# Editing a minibinder against a bacterial VOC domain-containing protein

The target was a bacterial VOC domain-containing protein.

Target sequence: MIDHITLHVSNAERSIAFYTKALSPLGYIPKAHHEPTIGFGVDDGTPRSDFYISPMDDPAQQPIPTHIAFRATNEQAVRDFYEAAITAGGMDNGRPGPRAYHSGYYAAFVLDPDGNNIEAVTDWSHTSQS

Starting binder: GKSLKEEMEELLEEAFKEAKKKGKSKYFGYAYAYYLAQKNGKPPLADLVFAYLSPEGYKNDKKDKELYEKQKKNKEKIIKKAEEEYKKQ

This is the structural model for those sequences.
């Protein structure tokens, strides 16, 4: 089980604004920070954060794009994530819809300000209605 | 009554005061203001907070002129939509 991820970004203000809006439909809120890093986590009454944003250690370097998938509670949360992320300045990388990966897989993909492929996904592991 | 921008300015002042009192960064202050607006059932206020929170960052990204112009237009759309929704309340 992964405890947390730290994403290094080229522009902290831009990325924090993006993720604040994009992850809100997934129940994420700002919880922790250790200058210059901020942590986000699900609003569950605990101090736990599992997604951190930090500026590049060397500001002359560009981050290498990666892929991160966040769990969504249902298909509507996936769609709401997609719309929020596009509004926040992300680029479409896969509209909300079913995927043939495994049972009940429903996902959307948006490129963040640095080109990271950010996914929201729900699948068979959620008791969603159909 | 208060304009949506006046509400935003008051919210940001409160959020940054709380961030500073707790020794937290300005990045936390921006995200906290957005969260407070959402939690209090004020989506137009949250969208306005988002639109104004990184104007300096977007401005400084002139190395990618297309991204800068896209984000500037996006900010204008968000502000317009937020003010329209605010008037319905």
């Amino acid at each position: 089980m992964i405890d947390h991820i730290t994403l290094h970004v080229s522009n902290a203000e831009r990325s924090i604004a993006f993720y604040t809006k994009a992850l809100s439909p997934l129940g994420y809120i700002p919880k922790a920070h250790h200058e210059p890093t901020i942590g986000f986590g699900v609003d569950d009454g605990t101090p736990r954060s599992d997604f951190y944003i930090s500026p590049m250690d060397d500001p002359a370097q560009q981050p290498i794009p990666t892929h991160i998938a966040f769990r969504a509670t249902n298909e509507q949360a996936v769609r709401d994530f997609y719309e929020a992320a596009i509004t926040a300045g992300g680029m479409d990388n896969g509209r909300p819809g079913p995927r043939a990966y495994h049972s009940g897989y429903y996902a959307a993909f948006v490129l963040d300000p640095d080109g990271n492929n950010i996914e929201a996904v729900t699948d068979w592991s959620h008791t969603s209605q159909s | 009554g208060k304009s949506l921008k006046e509400e935003m300015e008051e919210l940001l002042e409160e959020a940054f005061k709380e961030a500073k009192k707790k020794g937290k960064s300005k990045y936390f202050g921006y995200a906290y203001a957005y969260y407070l607006a959402q939690k209090n059932g004020k989506p137009p206020l949250a969208d306005l907070v988002f639109a104004y929170l990184s104007p300096e960052g977007y401005k400084n990204d002139k190395k990618d002129k297309e991204l800068y112009e896209k984000q500037k237009k996006n900010k204008e759309k968000i502000i317009k939509k937020a003010e329209e929704e605010y008037k319905k309340q």

All structures here were computed rather than measured, so every effect on binding is a prediction.

## 1. Position 35

The first design put isoleucine in place of the binder's Tyr35, which rested against target Ile29 and Pro30. The edit was flagged for a possible affinity loss. No reliable bound arrangement emerged, perhaps because a short, branched side chain could not cover that patch as a ring did. The starting binder remained the working design.

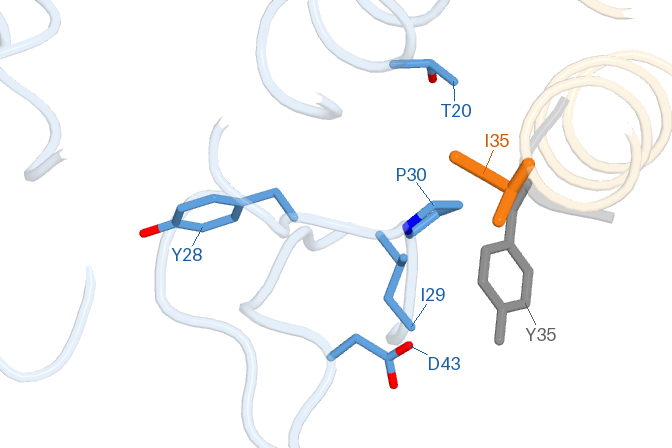
Isoleucine (orange) in place of Tyr35 (gray), with target residues including Ile29, Pro30 and Asp43 in blue. In every panel, a dashed line is a polar contact in that particular model; the text counts only contacts that most of the models share.

## 2. Positions 24 and 28

Valine went in place of binder Lys24, which touched target His33, and leucine in place of Phe28, which touched target His33 and Ile38. Engineered into the working design, the pair left predicted binding about the same. Val24 grazed target Glu35, and Leu28 held only target Ile38. A new contact between binder Tyr32 and target Pro30 may have offset the loss of His33. Neither edit was kept.

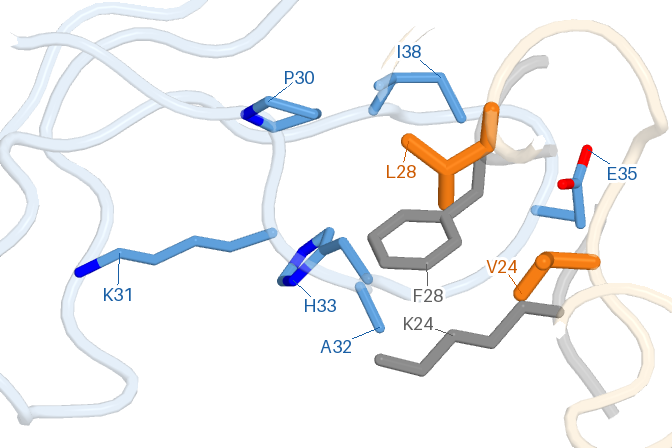
Valine in place of Lys24 and leucine in place of Phe28, near target His33, Glu35 and Ile38.

## 3. Position 53

Next came phenylalanine in place of Leu53, on the binder's third helix, which had no steady target contact. In this variant, the predicted bond with the target was far stronger. The ring lay against target Ile16, Ala17 and Thr20, probably burying helix surface that leucine could not reach. Binder Tyr27 also gained a hydrogen bond to target Glu13, and binder Pro55 met target Arg14, although Arg14 lost its salt bridge with binder Asp61. This became the working design.

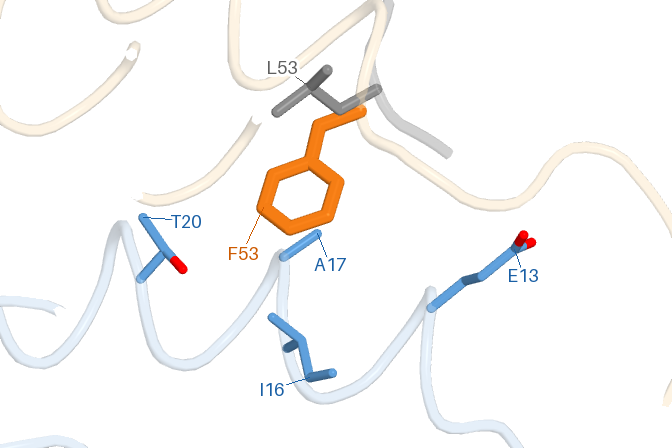
Phenylalanine in place of Leu53, beside target Ile16, Ala17 and Thr20.

## 4. Positions 6 and 38

Consider lysine in place of binder Glu6, which had no steady target contact, together with serine in place of Gln38, which brushed target Ser24. The pair hurt predicted binding. Contacts at both positions were unchanged, but binder Tyr27 lost its hydrogen bond to target Glu13. This design alone could not assign blame, and it was dropped.

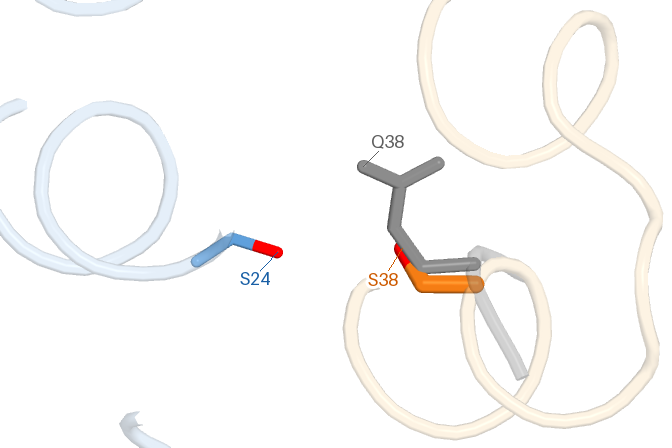
Serine in place of Gln38, near target Ser24.

## 5. Positions 34 and 56

This design had glutamine in place of binder Tyr34, which lay on target Thr20 and Lys21, and tyrosine in place of Glu56, which had no steady partner. The takeaway was that predicted binding deteriorated sharply. The complex could not be modeled with confidence. Losing the ring at position 34 was a plausible cause, though either edit could have contributed. Both were discarded.

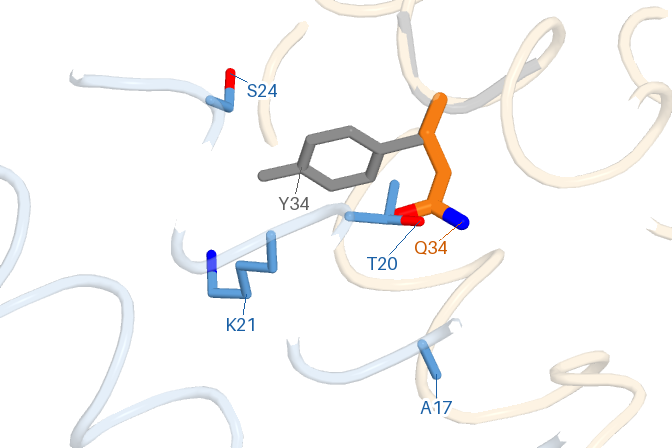
Glutamine in place of Tyr34, overlaid on the earlier design's pose near target Thr20 and Lys21.

## 6. Position 38

Serine in place of binder Gln38, the light contact with target Ser24, was now tried alone. It drew a flag for a possible affinity loss. Serine still brushed Ser24, and binder Tyr34 even gained a hydrogen bond to target Lys21, so the contacts did not explain the decline. Serine's weaker tendency to form helices might have. Gln38 stayed.

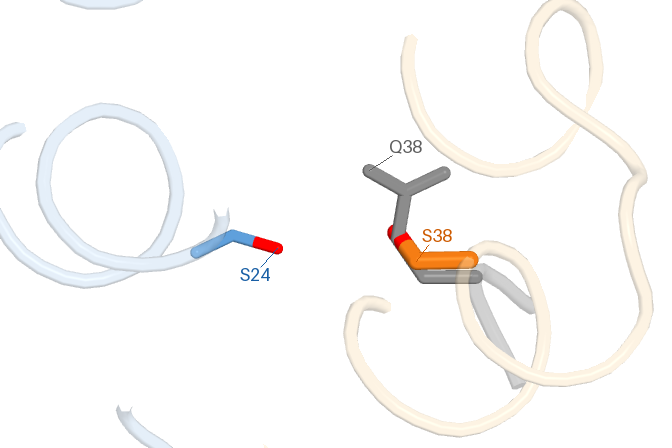
Serine in place of Gln38, beside target Ser24.

## 7. Positions 31 and 64

Serine went in place of binder Ala31, which nestled against target Thr20 and Pro30, and arginine in place of Asp64, which formed a salt bridge with target Arg14. Built into the working design, the edits loosened predicted binding. Ser31 kept its neighbors and added a hydrogen bond to Thr20, but Arg64 hardly met Arg14, and binder Pro55 and Ile78 lost their contacts. Charge repulsion or a polar group in a snug site could have been responsible. Neither edit was retained.

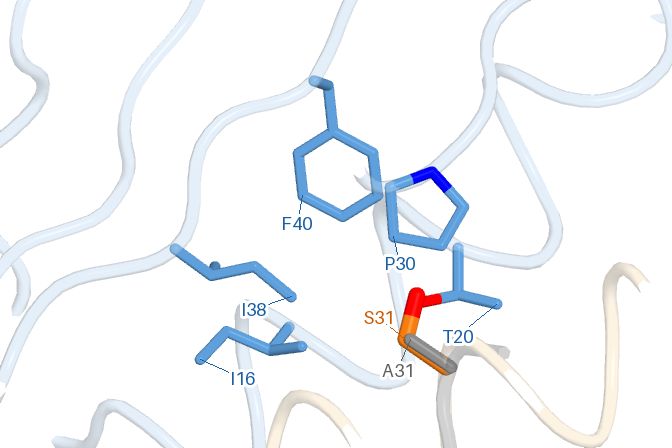
Serine in place of Ala31, near target Thr20 and Pro30.

## 8. Positions 28 and 78

Glutamine went in place of binder Phe28, which spanned target Pro30, Lys31, His33 and Ile38, and tyrosine in place of Ile78, which touched target Thr87. This variant's predicted hold on the target was far weaker, and it had no dependable bound pose. Polar glutamine may have suited the strand surface poorly, or tyrosine may have crowded Thr87. The working design stood.

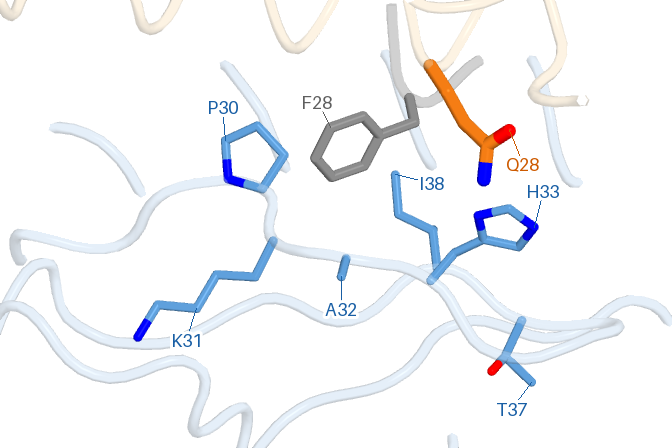
Glutamine in place of Phe28, facing target Pro30, Lys31, His33 and Ile38.

## 9. Positions 14 and 75

Now take lysine in place of binder Glu14 and leucine in place of binder Lys75, two residues without steady target contacts. Together they helped predicted binding. Neither new side chain settled on the target, but binder Ser25 and the backbone of Gly57 gained hydrogen bonds to target His33 and Asn11, respectively, while binder Pro55 left target Arg14. The benefit was presumably indirect, through the binder's fold or charge distribution. Both edits joined the working design.

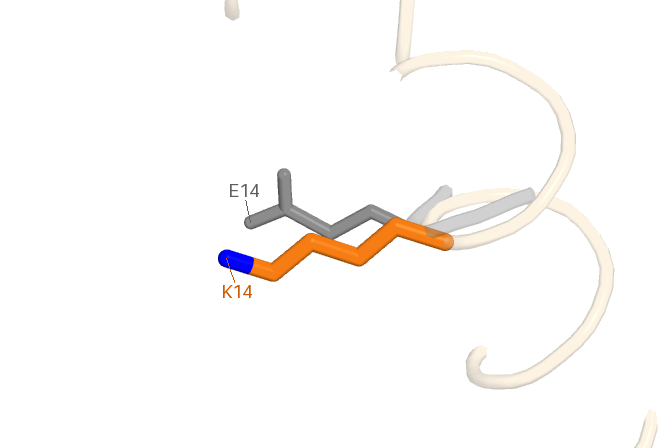
Lysine in place of Glu14, with no target residue close enough to draw.

## 10. Positions 35 and 67

Glutamate went in place of binder Tyr35, which touched target Ile29 and hydrogen-bonded to Asp43, and phenylalanine in place of Leu67, which skimmed target Arg14. The upshot was a steep fall in predicted binding. Glu35 of the binder met target Ile29 and Pro30, Phe67 met target Arg14 and Pro113, and binder Lys39 formed a salt bridge with Asp43. Despite these contacts, an acid beside nonpolar residues and Asp43 may have been costly, though its effect was not isolated. The pair was dropped.

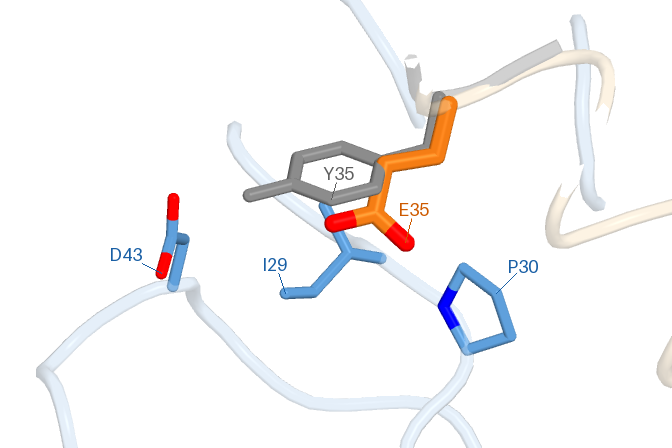
Glutamate in place of Tyr35, near target Ile29, Pro30 and Asp43.

## 11. Position 38

Serine in place of binder Gln38 returned, in a working design where the glutamine hydrogen-bonded to target Ser24. The flag this time was for a possible large affinity loss. No trustworthy complex emerged. Serine was probably too short to keep that bond, which would have compounded any cost to the helix. Gln38 remained.

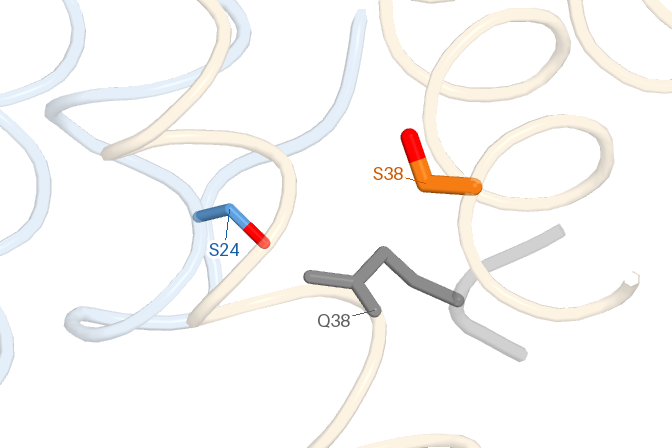
Serine in place of Gln38, overlaid on the earlier design's pose near target Ser24.

## 12. Positions 57 and 63

Alanine went in place of binder Gly57, whose backbone bonded to target Asn11, and glutamate in place of Lys63, which bonded to target Gln62. Introduced into the working design, they weakened predicted binding. Ala57 touched target Glu13, Glu63 found no steady partner, and binder Asp61 took up a bond to Asn11. Losing either original hydrogen bond could have mattered. Neither edit carried forward.

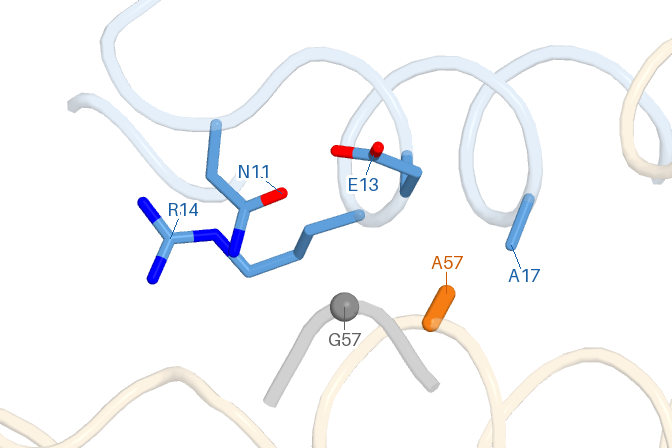
Alanine in place of Gly57, near target Asn11, Glu13 and Arg14.

## 13. Position 53

This design had valine in place of binder Phe53, which covered target Ile16 and Ala17. The variant's predicted bond with the target was weaker than the working design's. Valine only grazed Ala17. Like the original leucine, it apparently lacked the reach to cover this patch, so Phe53 stayed.

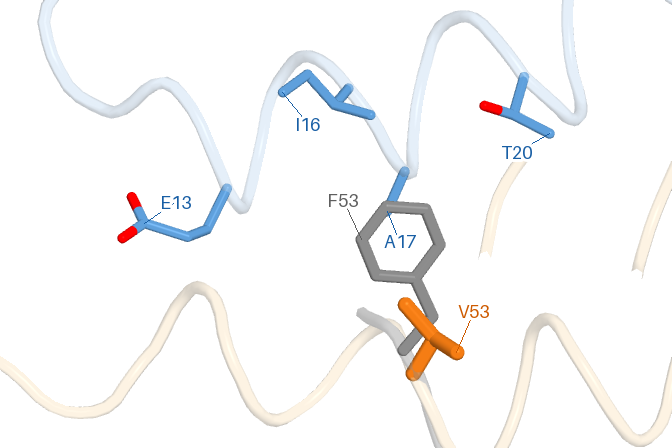
Valine in place of Phe53, facing target Ile16 and Ala17.

## 14. Position 61

Next, consider tyrosine in place of Asp61, a binder loop residue in faint contact with target Asn11. It badly hurt predicted binding, leaving no credible docked structure. So slight a contact hardly explained this, but aspartate may have shaped the loop or complemented nearby target Arg14 in a way a bulky ring could not. The edit was dropped.

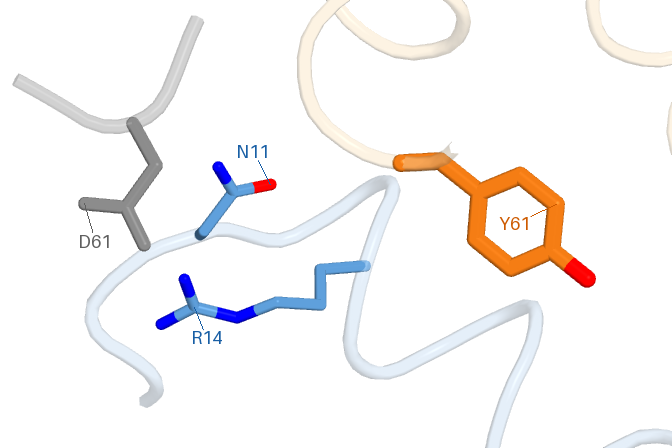
Tyrosine in place of Asp61, overlaid on the earlier design's pose near target Asn11 and Arg14.

## 15. Position 55

Leucine went in place of binder Pro55, a third-helix residue that by now had no steady target contact. The bottom line was that predicted binding improved. Leucine made no steady contact either, and binder Gln38 lost its bond to target Ser24. Because proline lacks a backbone hydrogen-bond donor, replacing it may have steadied the helix carrying Phe53. This became the working design.

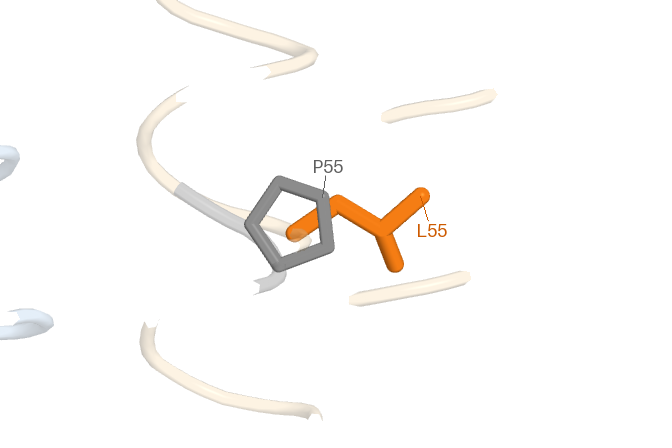
Leucine in place of Pro55, with no target residue close enough to draw.

## 16. Position 34

Glutamine in place of binder Tyr34, which lay on target Thr20 and Lys21, was tested alone. It was flagged for a possible large affinity loss. Glutamine kept Thr20 and bonded to the backbone of target Ala17, but lost Lys21. Binder Tyr27 and Tyr35 gained contacts, while Ser25 came away from target His33 and Ala31 from Thr20. The ring's broad surface seemed to matter more than an added hydrogen bond, and Tyr34 stayed.

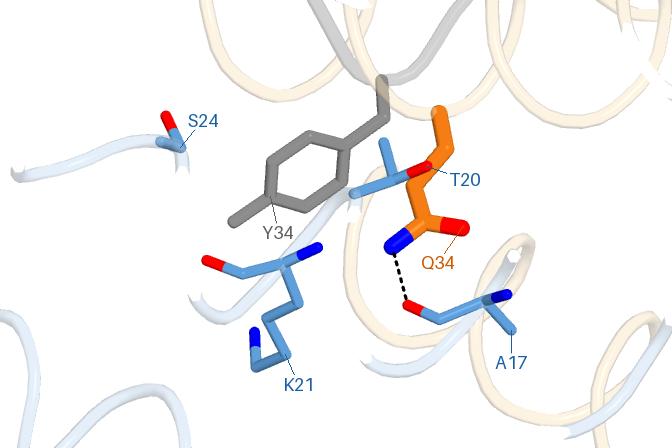
Glutamine in place of Tyr34, beside target Ala17, Thr20 and Lys21.

## What the target wants

The best binder was design 15, which carried Lys14, Phe53, Leu55 and Leu75. It had a confidently modeled interface and was predicted to bind far better than the starting binder.

Final binder: GKSLKEEMEELLEKAFKEAKKKGKSKYFGYAYAYYLAQKNGKPPLADLVFAYFSLEGYKNDKKDKELYEKQKKNLEKIIKKAEEEYKKQ

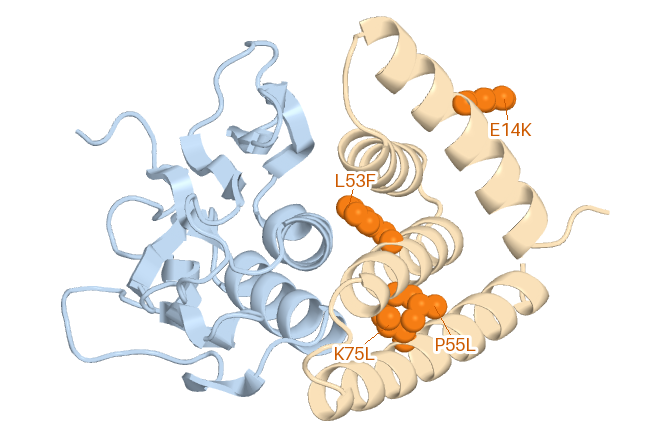
The final complex, with the target pale blue, the binder pale orange and side chains that differ from the start as orange spheres.

The predictions favored aromatic side chains on the binder at three sites: Phe53 on target Ile16 and Ala17, Tyr34 on target Thr20 and Lys21, and Tyr35 by target Ile29 and Asp43. Binder Phe28 covered the target's strands, where leucine was tolerated in a paired edit, and small Ala31 fitted against target Thr20 and Pro30. Binder Phe50, Tyr58 and Ile78 added packing, but were never varied alone.

Around this core, the final model paired binder Asp47 and Asp61 with target Lys21 and Arg14, respectively. Hydrogen bonds ran from binder Tyr27 and Asn60 to target Glu13, and from binder Ser25 to target His33. Away from direct contact, the predictions favored leucine over proline at binder position 55, and Lys14 with Leu75 as a pair.

They argued against shrinking the rings at binder positions 34, 35 and 53, against serine at 38 and against tyrosine at 61. New hydrogen bonds or extra contacts were not in themselves enough to improve predicted binding.